# A nanobody against a bacterial iron chaperone

Target, a bacterial iron chaperone: MTFDDYLQRIADEKPRERMRNLLLHVQRTFPELKPVIKWNQPMFTDHGTFIIGFSIAKKHIALAPEYVALEAFRDDFLARGYKLTKMLVQIPHTNNVDEALIDRVIAFNINYKKDRDGFWLPSR

Starting nanobody, numbered sequentially along the chain: QVQLVESGGGLVQAGGSLRLSCTASGRLSDDYDVAWFRQAPGKERDRVSAIDLDDGDTWYHDSVKGRFTISRDNAKNTVYLQMNSLKPEDTAVYYCAAGTGTLFGDEEYYDYWGQGTQVTVSS

Predicted starting complex, target first:
Amino acid sequence: MTFDDYLQRIADEKPRERMRNLLLHVQRTFPELKPVIKWNQPMFTDHGTFIIGFSIAKKHIALAPEYVALEAFRDDFLARGYKLTKMLVQIPHTNNVDEALIDRVIAFNINYKKDRDGFWLPSR
Amino acid sequence: QVQLVESGGGLVQAGGSLRLSCTASGRLSDDYDVAWFRQAPGKERDRVSAIDLDDGDTWYHDSVKGRFTISRDNAKNTVYLQMNSLKPEDTAVYYCAAGTGTLFGDEEYYDYWGQGTQVTVSS
Repeated sequence: MTFDDYLQRIADEKPRERMRNLLLHVQRTFPELKPVIKWNQPMFTDHGTFIIGFSIAKKHIALAPEYVALEAFRDDFLARGYKLTKMLVQIPHTNNVDEALIDRVIAFNINYKKDRDGFWLPSR
Repeated sequence: QVQLVESGGGLVQAGGSLRLSCTASGRLSDDYDVAWFRQAPGKERDRVSAIDLDDGDTWYHDSVKGRFTISRDNAKNTVYLQMNSLKPEDTAVYYCAAGTGTLFGDEEYYDYWGQGTQVTVSS
């Protein structure tokens, strides 16, 4: 499954285009990251490690940045009106997708995981 | 409409084994995953394992990796959780859930839920 195949499964045009634009932005900004589909979800990896993943629901786009980055950027996410679950950041479709903040999160994870061998961080 | 029914829970001594079953009443989309969640007393409900129905890829929470094995039998429309080397901290209500896969098992992405089955591990 490619990112285009994934995007075609999103029924509503506006959420689909928001996700398309986000995925394109990440690919263009971080060309060293490898795009992959796992669990029917788009994600980006670096040297065999998970960096960030995305999903979509009826009312939001979700970011999966893993625990360390979620905690490191908690106040930044809350300041944008994003909702936090245990492991996800939810960006309501009514909110702006702050690409600059997402870039900071991705850069943080690239650096944090640069010397790690495991695909995922240890579970908490 | 799909209904999920769990079975196989019970009381077991530490170090023992149990096998949980989750049977679906109808066909699930092949882009779904089936997951086992658990909720211990006073804790939030967490995903412990999942299997992707399309390619059979599996996921395990680190607290159960190496001890639990998720599998499926398509002929019986059933997903199993084999739980070995059980510890008192594995005591929880275990729920089967099915939905469109998420990276970290957030509950709102699961469309169907079973009623839960109690697992109690005594020391």

Every complex described here is a model, and every binding outcome is a prediction from it rather than a measurement.

## Step 1: Asp31Ser/Asp106Phe

Introducing Asp31Ser/Asp106Phe into the binder decreases its predicted affinity. The changes remove negative charges from CDR1 and CDR3, the second in favor of an aromatic ring. Neither version docks convincingly, so there are no contacts to explain the drop. The starting design remains the running best.

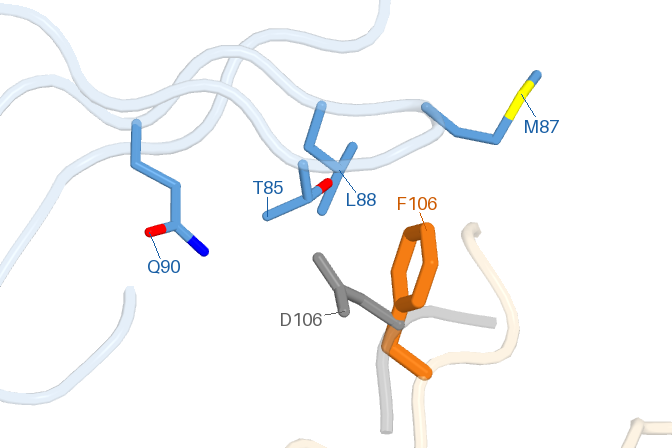
Asp106Phe near target Thr85, Met87, Leu88 and Gln90, with the old side chain gray, the new one orange and target residues blue. The close-ups each come from a single predicted structure, whose polar contacts are dashed; the text follows the consensus of the predictions, so the two can differ.

## Step 2: Asp106Tyr

With Asp106Tyr, predicted binding goes down. Again there is no reliable pose to inspect. This change comes alone, though, and together with the phenylalanine it suggests that this CDR3 position disfavors a large ring. Asp106 stays.

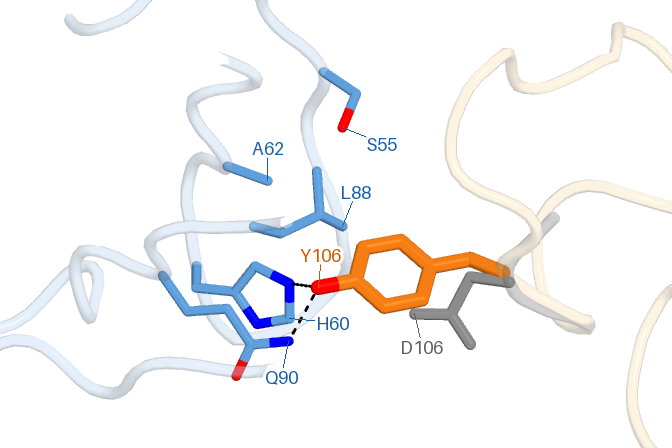
Asp106Tyr near target Ser55, His60, Ala62, Leu88 and Gln90, with the old binder laid onto the new pose.

## Step 3: Glu108Gly

In this binder, Glu108Gly does not appreciably alter predicted binding. Glycine removes a charge and should loosen CDR3, but the placement on the target is uncertain either way, so we learn little about the side chain. The change is not kept.

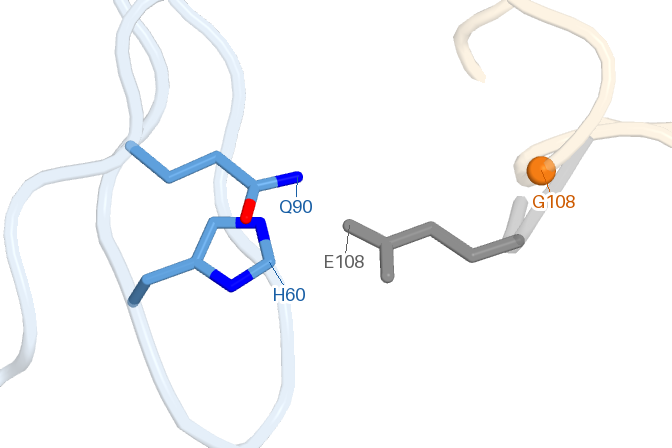
Glu108Gly near target His60 and Gln90.

## Step 4: Ala50Tyr/Asp52Val

For Ala50Tyr/Asp52Val, the expectation is worse binding. Both changes make CDR2 more hydrophobic, and the tyrosine adds considerable bulk. No dependable binding mode emerges, which leaves the cause open. The starting design is still the running best.

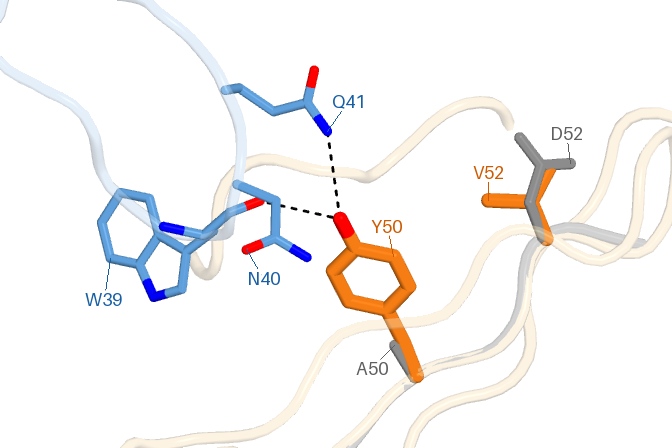
Ala50Tyr/Asp52Val near target Trp39, Asn40 and Gln41, with the old binder laid onto the new pose.

## Step 5: Thr100Asn/Leu103Pro

For the Thr100Asn/Leu103Pro variant, the modeled strength of binding grows, and a credible pose appears. In CDR3, Pro103 nestles against target Trp39, Met43 and Trp120, while Asn100 only grazes target Asn40 and Gln41.

Proline stacks well on aromatic faces and restricts the backbone, so it may both fill this hydrophobic patch and set the loop's shape. We cannot separate its effect from that of Asn100. The pair becomes the running best.

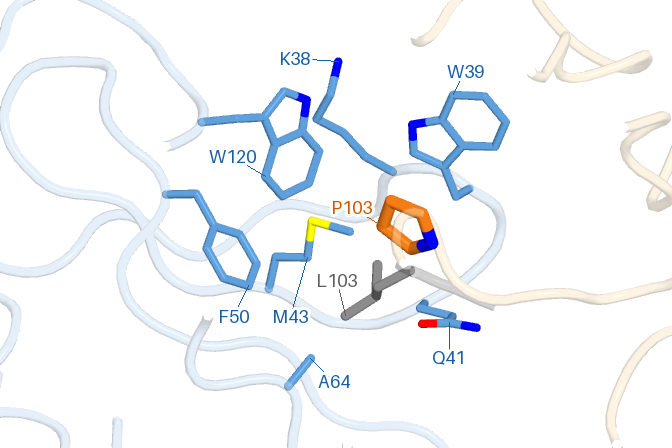
Leu103Pro among target Trp39, Gln41, Met43, Phe50, Ala64 and Trp120.

## Step 6: Thr102Gln/Asp106Gln

Introducing Thr102Gln/Asp106Gln lowers the computed affinity. In the running best, CDR3 rests Thr102 against target Gln41 and Asp106 against target Leu88. With a longer, neutral amide at each position, the pose becomes uncertain. Either glutamine could be a poor fit, and neither is kept.

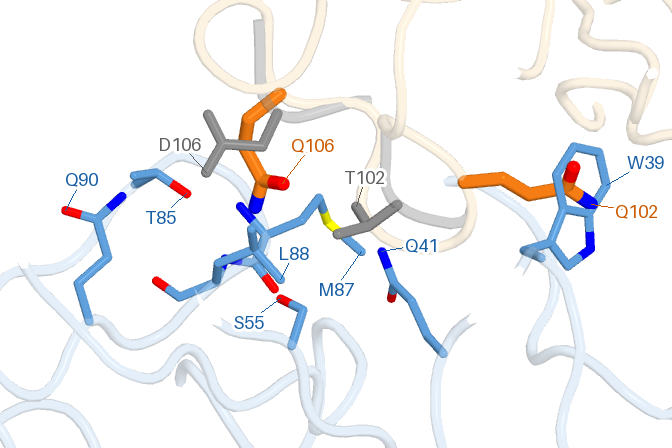
Thr102Gln/Asp106Gln laid onto the earlier pose, near target Gln41, Ser55, Thr85, Met87 and Leu88.

## Step 7: Asp106Glu/Glu108Ala

With Asp106Glu/Glu108Ala, modeled binding goes down, and the variant no longer docks reliably. Glu106 keeps the charge beside target Leu88 but extends it by a methylene. Ala108 cannot make the hydrogen bond that Glu108 forms with target Gln90. Extra length or the missing bond could each be responsible, and the running best stands.

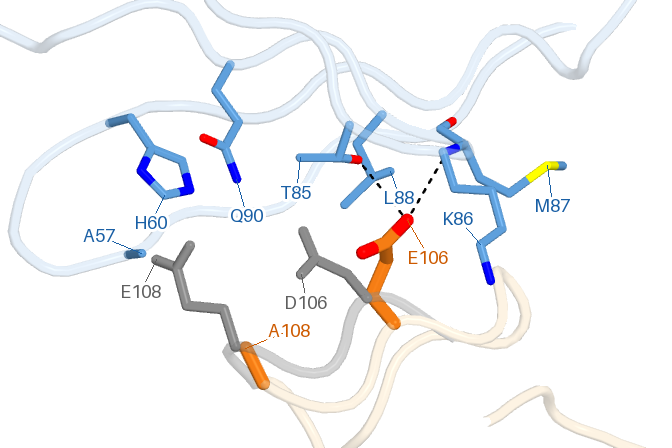
Asp106Glu/Glu108Ala near target His60, Thr85, Lys86, Met87, Leu88 and Gln90.

## Step 8: Trp59Asp/Pro103Val

In this binder, Trp59Asp/Pro103Val reduces predicted binding. Trp59 in CDR2 and Pro103 in CDR3 both lie against target Trp39, with the proline also reaching target Met43 and Trp120. Aspartate replaces a broad ring with a small charge, and valine gives up proline's backbone constraint. The pose becomes doubtful, plausibly because target Trp39 loses both partners. The pair is dropped.

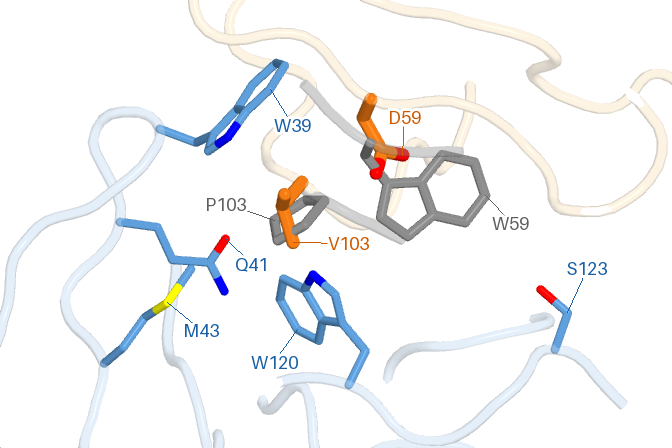
Trp59Asp/Pro103Val near target Trp39, Gln41, Met43, Trp120 and Ser123.

## Step 9: Asp31Glu/Asp57His

For Asp31Glu/Asp57His, the forecast is much worse binding, with no trustworthy pose. Asp31 in CDR1 had formed a salt bridge with target Arg9 and a backbone hydrogen bond to target Asn40. Asp57 in CDR2 had paired with target Lys38 while hydrogen bonding to and packing against target Trp39.

Glu31 preserves its charge, whereas His57 cannot replace a carboxylate opposite a lysine. That makes the histidine my first suspect, although the changes are not tested apart. Both are discarded.

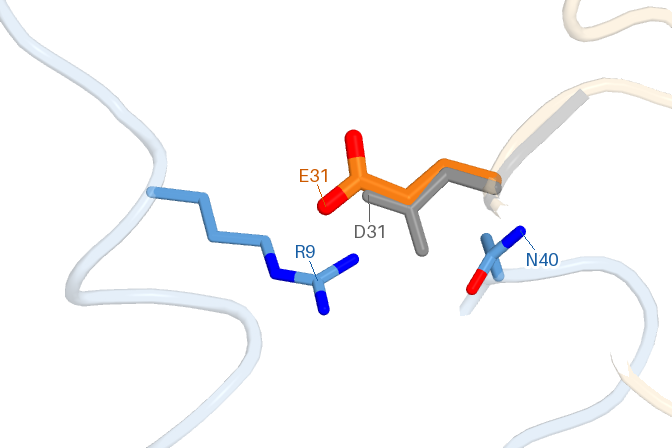
Asp31Glu laid onto the earlier pose, near target Arg9 and Asn40.

## Step 10: Thr58Arg

For the Thr58Arg variant, the predicted strength of binding holds about steady. Threonine and arginine alike only brush target Trp39. This CDR2 side chain probably points away from the interface, where added length and charge matter little. Thr58 stays.

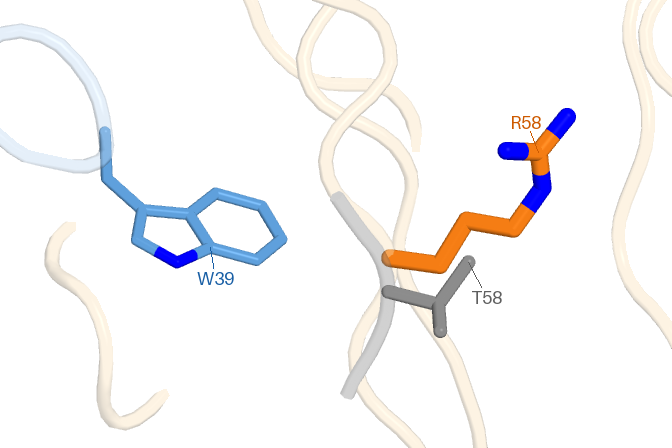
Thr58Arg beside target Trp39.

## Step 11: Asp57Glu/Gly101Met

Introducing Asp57Glu/Gly101Met increases the predicted affinity. Glu57 keeps the aspartate's salt bridge to target Lys38, along with its hydrogen bond and packing with target Trp39. In CDR3, Gly101 had no consistent partner, and Met101 now lies against target Ser55.

The methionine supplies the new contact, but the longer acid could also improve the geometry of existing ones. Both go forward as the running best.

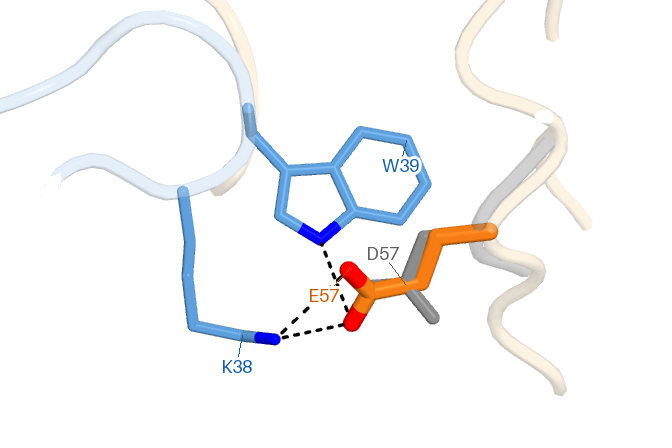
Asp57Glu beside target Lys38 and Trp39.

## Step 12: Glu108Leu/Tyr109Phe

With Glu108Leu/Tyr109Phe, computed binding falls sharply and the pose is no longer dependable. Glu108 had hydrogen bonded to target Gln90. Tyr109 had hydrogen bonded to target His60 and Gln90, and packed against target His60 and Leu88.

Phenylalanine retains the ring, but neither new side chain can hydrogen bond. I infer that this edge of the site needs polar partners as well as shape. The running best is unchanged.

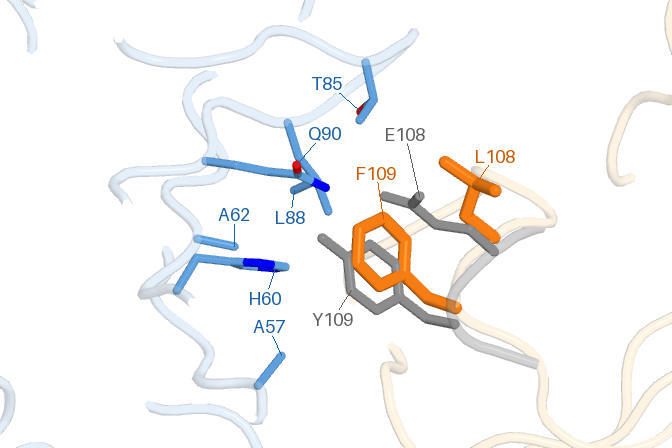
Glu108Leu/Tyr109Phe laid onto the earlier pose, near target His60, Ala62, Leu88 and Gln90.

## Step 13: Asp106His

In this binder, Asp106His greatly reduces predicted binding and leaves the docking unresolved. In the running best, Asp106 hydrogen bonds to target Thr85 and the backbone of target Met87, and packs against target Met87 and Leu88.

A short carboxylate suits the hydroxyl and backbone groups of such a loop. Histidine, like the phenylalanine, tyrosine, glutamine and glutamate tried here, is larger, so the position probably needs a compact acceptor. Asp106 is retained.

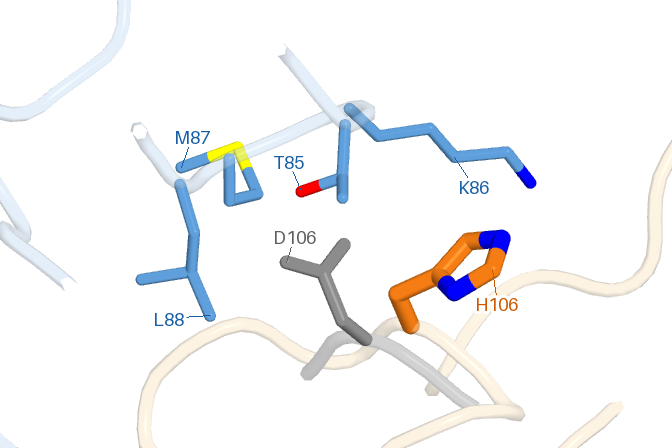
Asp106His laid onto the earlier pose, near target Thr85, Lys86, Met87 and Leu88.

## Step 14: Thr102Phe

For Thr102Phe, the expectation is much better binding. The threonine had by now only skimmed target Gln41. The phenyl ring settles among target Gln41, Met43, Gly53, Phe54, Ser55, Ala64 and Leu88. Small residues on these strands seem to leave a hollow that a flat, nonpolar ring can fill, and that threonine left largely empty.

The rest of CDR3 adjusts. Asn100 gains a hydrogen bond to target Gln41, Met101 reaches target Leu88, and Asp106 packs against target Thr85. Meanwhile, Phe104 leaves target Phe50, and Asp106 loses both its hydrogen bond and its packing with target Met87. This is the new running best.

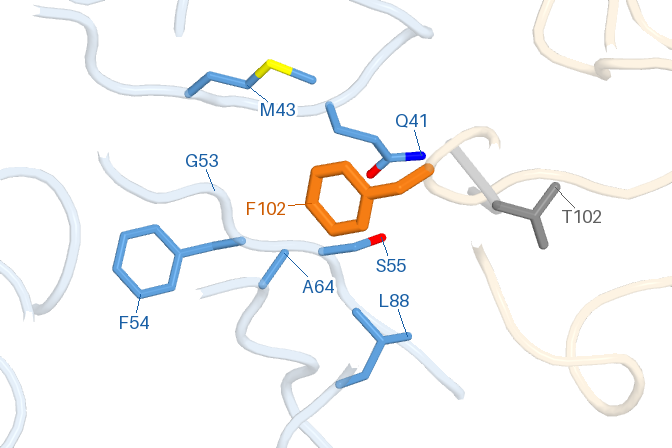
Thr102Phe among target Gln41, Met43, Gly53, Phe54, Ser55, Ala64 and Leu88.

## Step 15: Phe102Leu/Glu108Asn

For the Phe102Leu/Glu108Asn variant, the modeled strength of binding shrinks sharply, and no firm pose survives. Leucine is hydrophobic, but probably cannot cover the hollow around target Gly53 and Ala64 as the ring does. Asn108 is neutral and shorter than glutamate, so it may miss target Gln90. Either could contribute, and both are rejected.

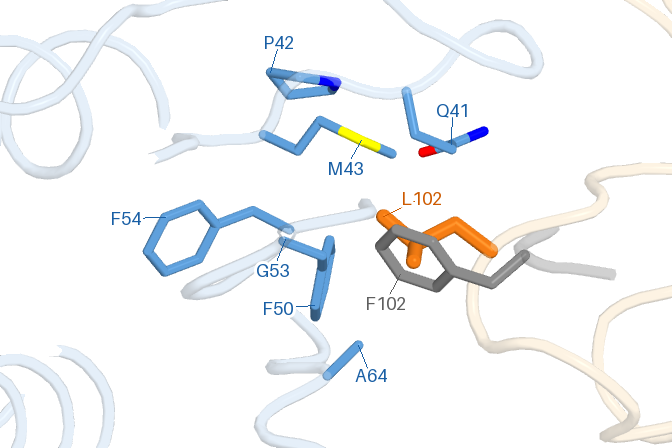
Phe102Leu among target Gln41, Met43, Phe50, Gly53, Phe54 and Ala64.

## Step 16: Met101Gly/Pro103Leu

Introducing Met101Gly/Pro103Leu causes a large drop in predicted affinity. Both positions revert to their starting residues, and the pose becomes uncertain. Met101 had covered target Ser55, Ala62 and Leu88, and Pro103 had sat against target Trp39 and Trp120.

Phe102 is still present, so the ring appears to depend on at least one of its neighbors, for packing or for loop shape. The running best keeps both.

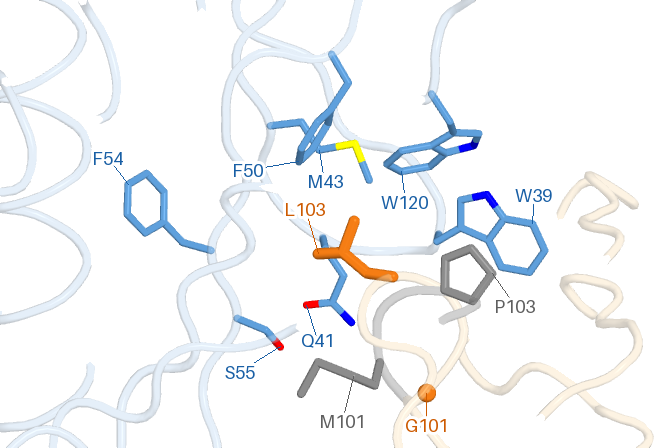
Met101Gly/Pro103Leu laid onto the earlier pose, near target Trp39, Gln41, Met43, Ser55 and Trp120.

## Step 17: Asp31Thr/Tyr109Asp

With Asp31Thr/Tyr109Asp, predicted binding goes down steeply. Thr31 keeps the backbone hydrogen bond and packing that Asp31 makes with target Asn40. Asp109, however, finds no stable partner, giving up the tyrosine's contacts with target His60, Leu88 and Gln90.

Met101 also loses target Ser55 and Leu88, and Phe102 loses target Leu88, although Pro103 regains target Met43. The pattern points to position 109, where tyrosine may brace the loop as well as bind the target. Neither change is kept.

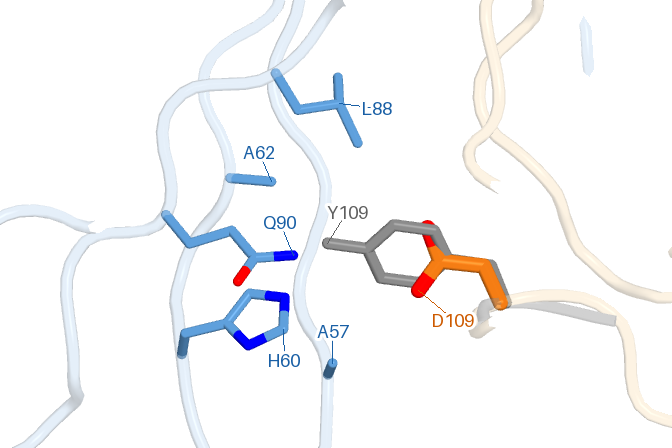
Tyr109Asp near target Ala57, His60, Ala62, Leu88 and Gln90.

## Step 18: Asp33Ala

In this binder, Asp33Ala boosts predicted binding. Both side chains at this CDR1 position pack against target Trp39. Burying a carboxylate against an indole is costly, so a methyl group probably makes the contact more cheaply. Elsewhere, framework Arg45 gains a backbone hydrogen bond to target Lys86, and Met101 loses touch with target Leu88. The change is carried forward.

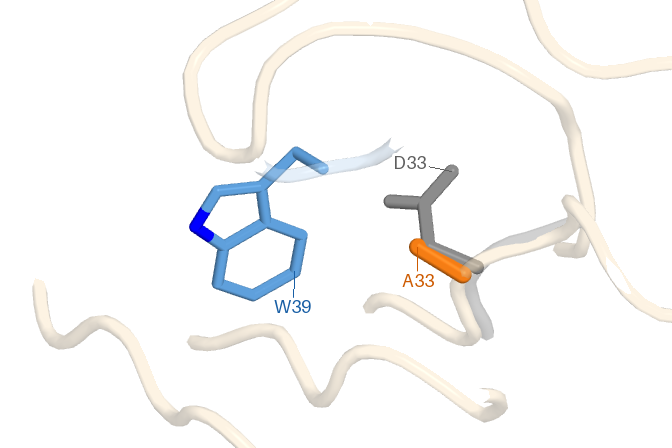
Asp33Ala beside target Trp39.

## The resulting design

The best design overall carries Asp33Ala/Asp57Glu/Thr100Asn/Gly101Met/Thr102Phe/Leu103Pro. It docks with confidence and is predicted to bind far better than the starting nanobody.

Its sequence: QVQLVESGGGLVQAGGSLRLSCTASGRLSDDYAVAWFRQAPGKERDRVSAIDLDDGETWYHDSVKGRFTISRDNAKNTVYLQMNSLKPEDTAVYYCAAGNMFPFGDEEYYDYWGQGTQVTVSS

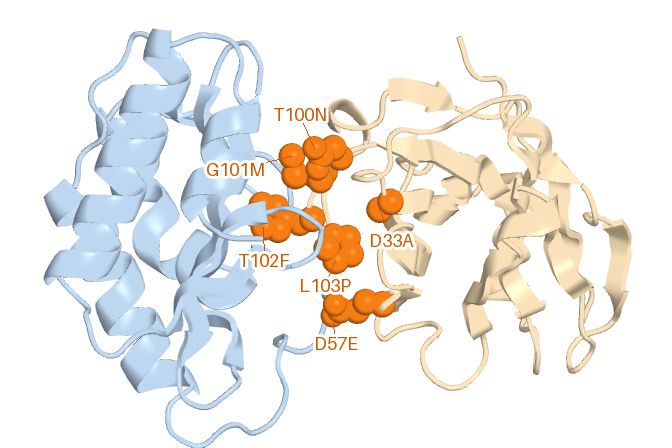
The whole final complex, with the target pale blue, the binder pale orange and the side chains that differ from the start as orange spheres.

## What the predictions favor

At the center, the models favor an aromatic ring at binder position 102, filling the hollow around target Met43, Gly53, Phe54 and Ala64. Met101 and Pro103 flank it, and Phe104 covers target Ala64, Met87 and Trp120. Target Trp39 is the other hub, surrounded by binder Ala33, Ala50, Asp52, Glu57, Trp59 and Pro103. Here the predictions prefer a small nonpolar residue at 33 and an acid at 57 to meet target Lys38.

Around the rim, the favored partners are polar: Asn100 for target Gln41, a compact Asp106 for the target's Thr85 loop, Glu108 for target Gln90, and Tyr109, with both ring and hydroxyl, for target His60, Leu88 and Gln90. The framework adds contacts that no step tests, from Glu44 and Arg45 to target Lys86 and from His61 and Asp62 to the target's C-terminus. Binder position 58 appears tolerant.

The predictions argue against enlarging Asp106, removing the acid at 57, shrinking Phe102, replacing Pro103, or stripping the hydrogen-bonding groups from 108 and 109. The warning at 106 and the preferences at 33 and 102 have support from single changes; the others rest on paired changes and are less certain.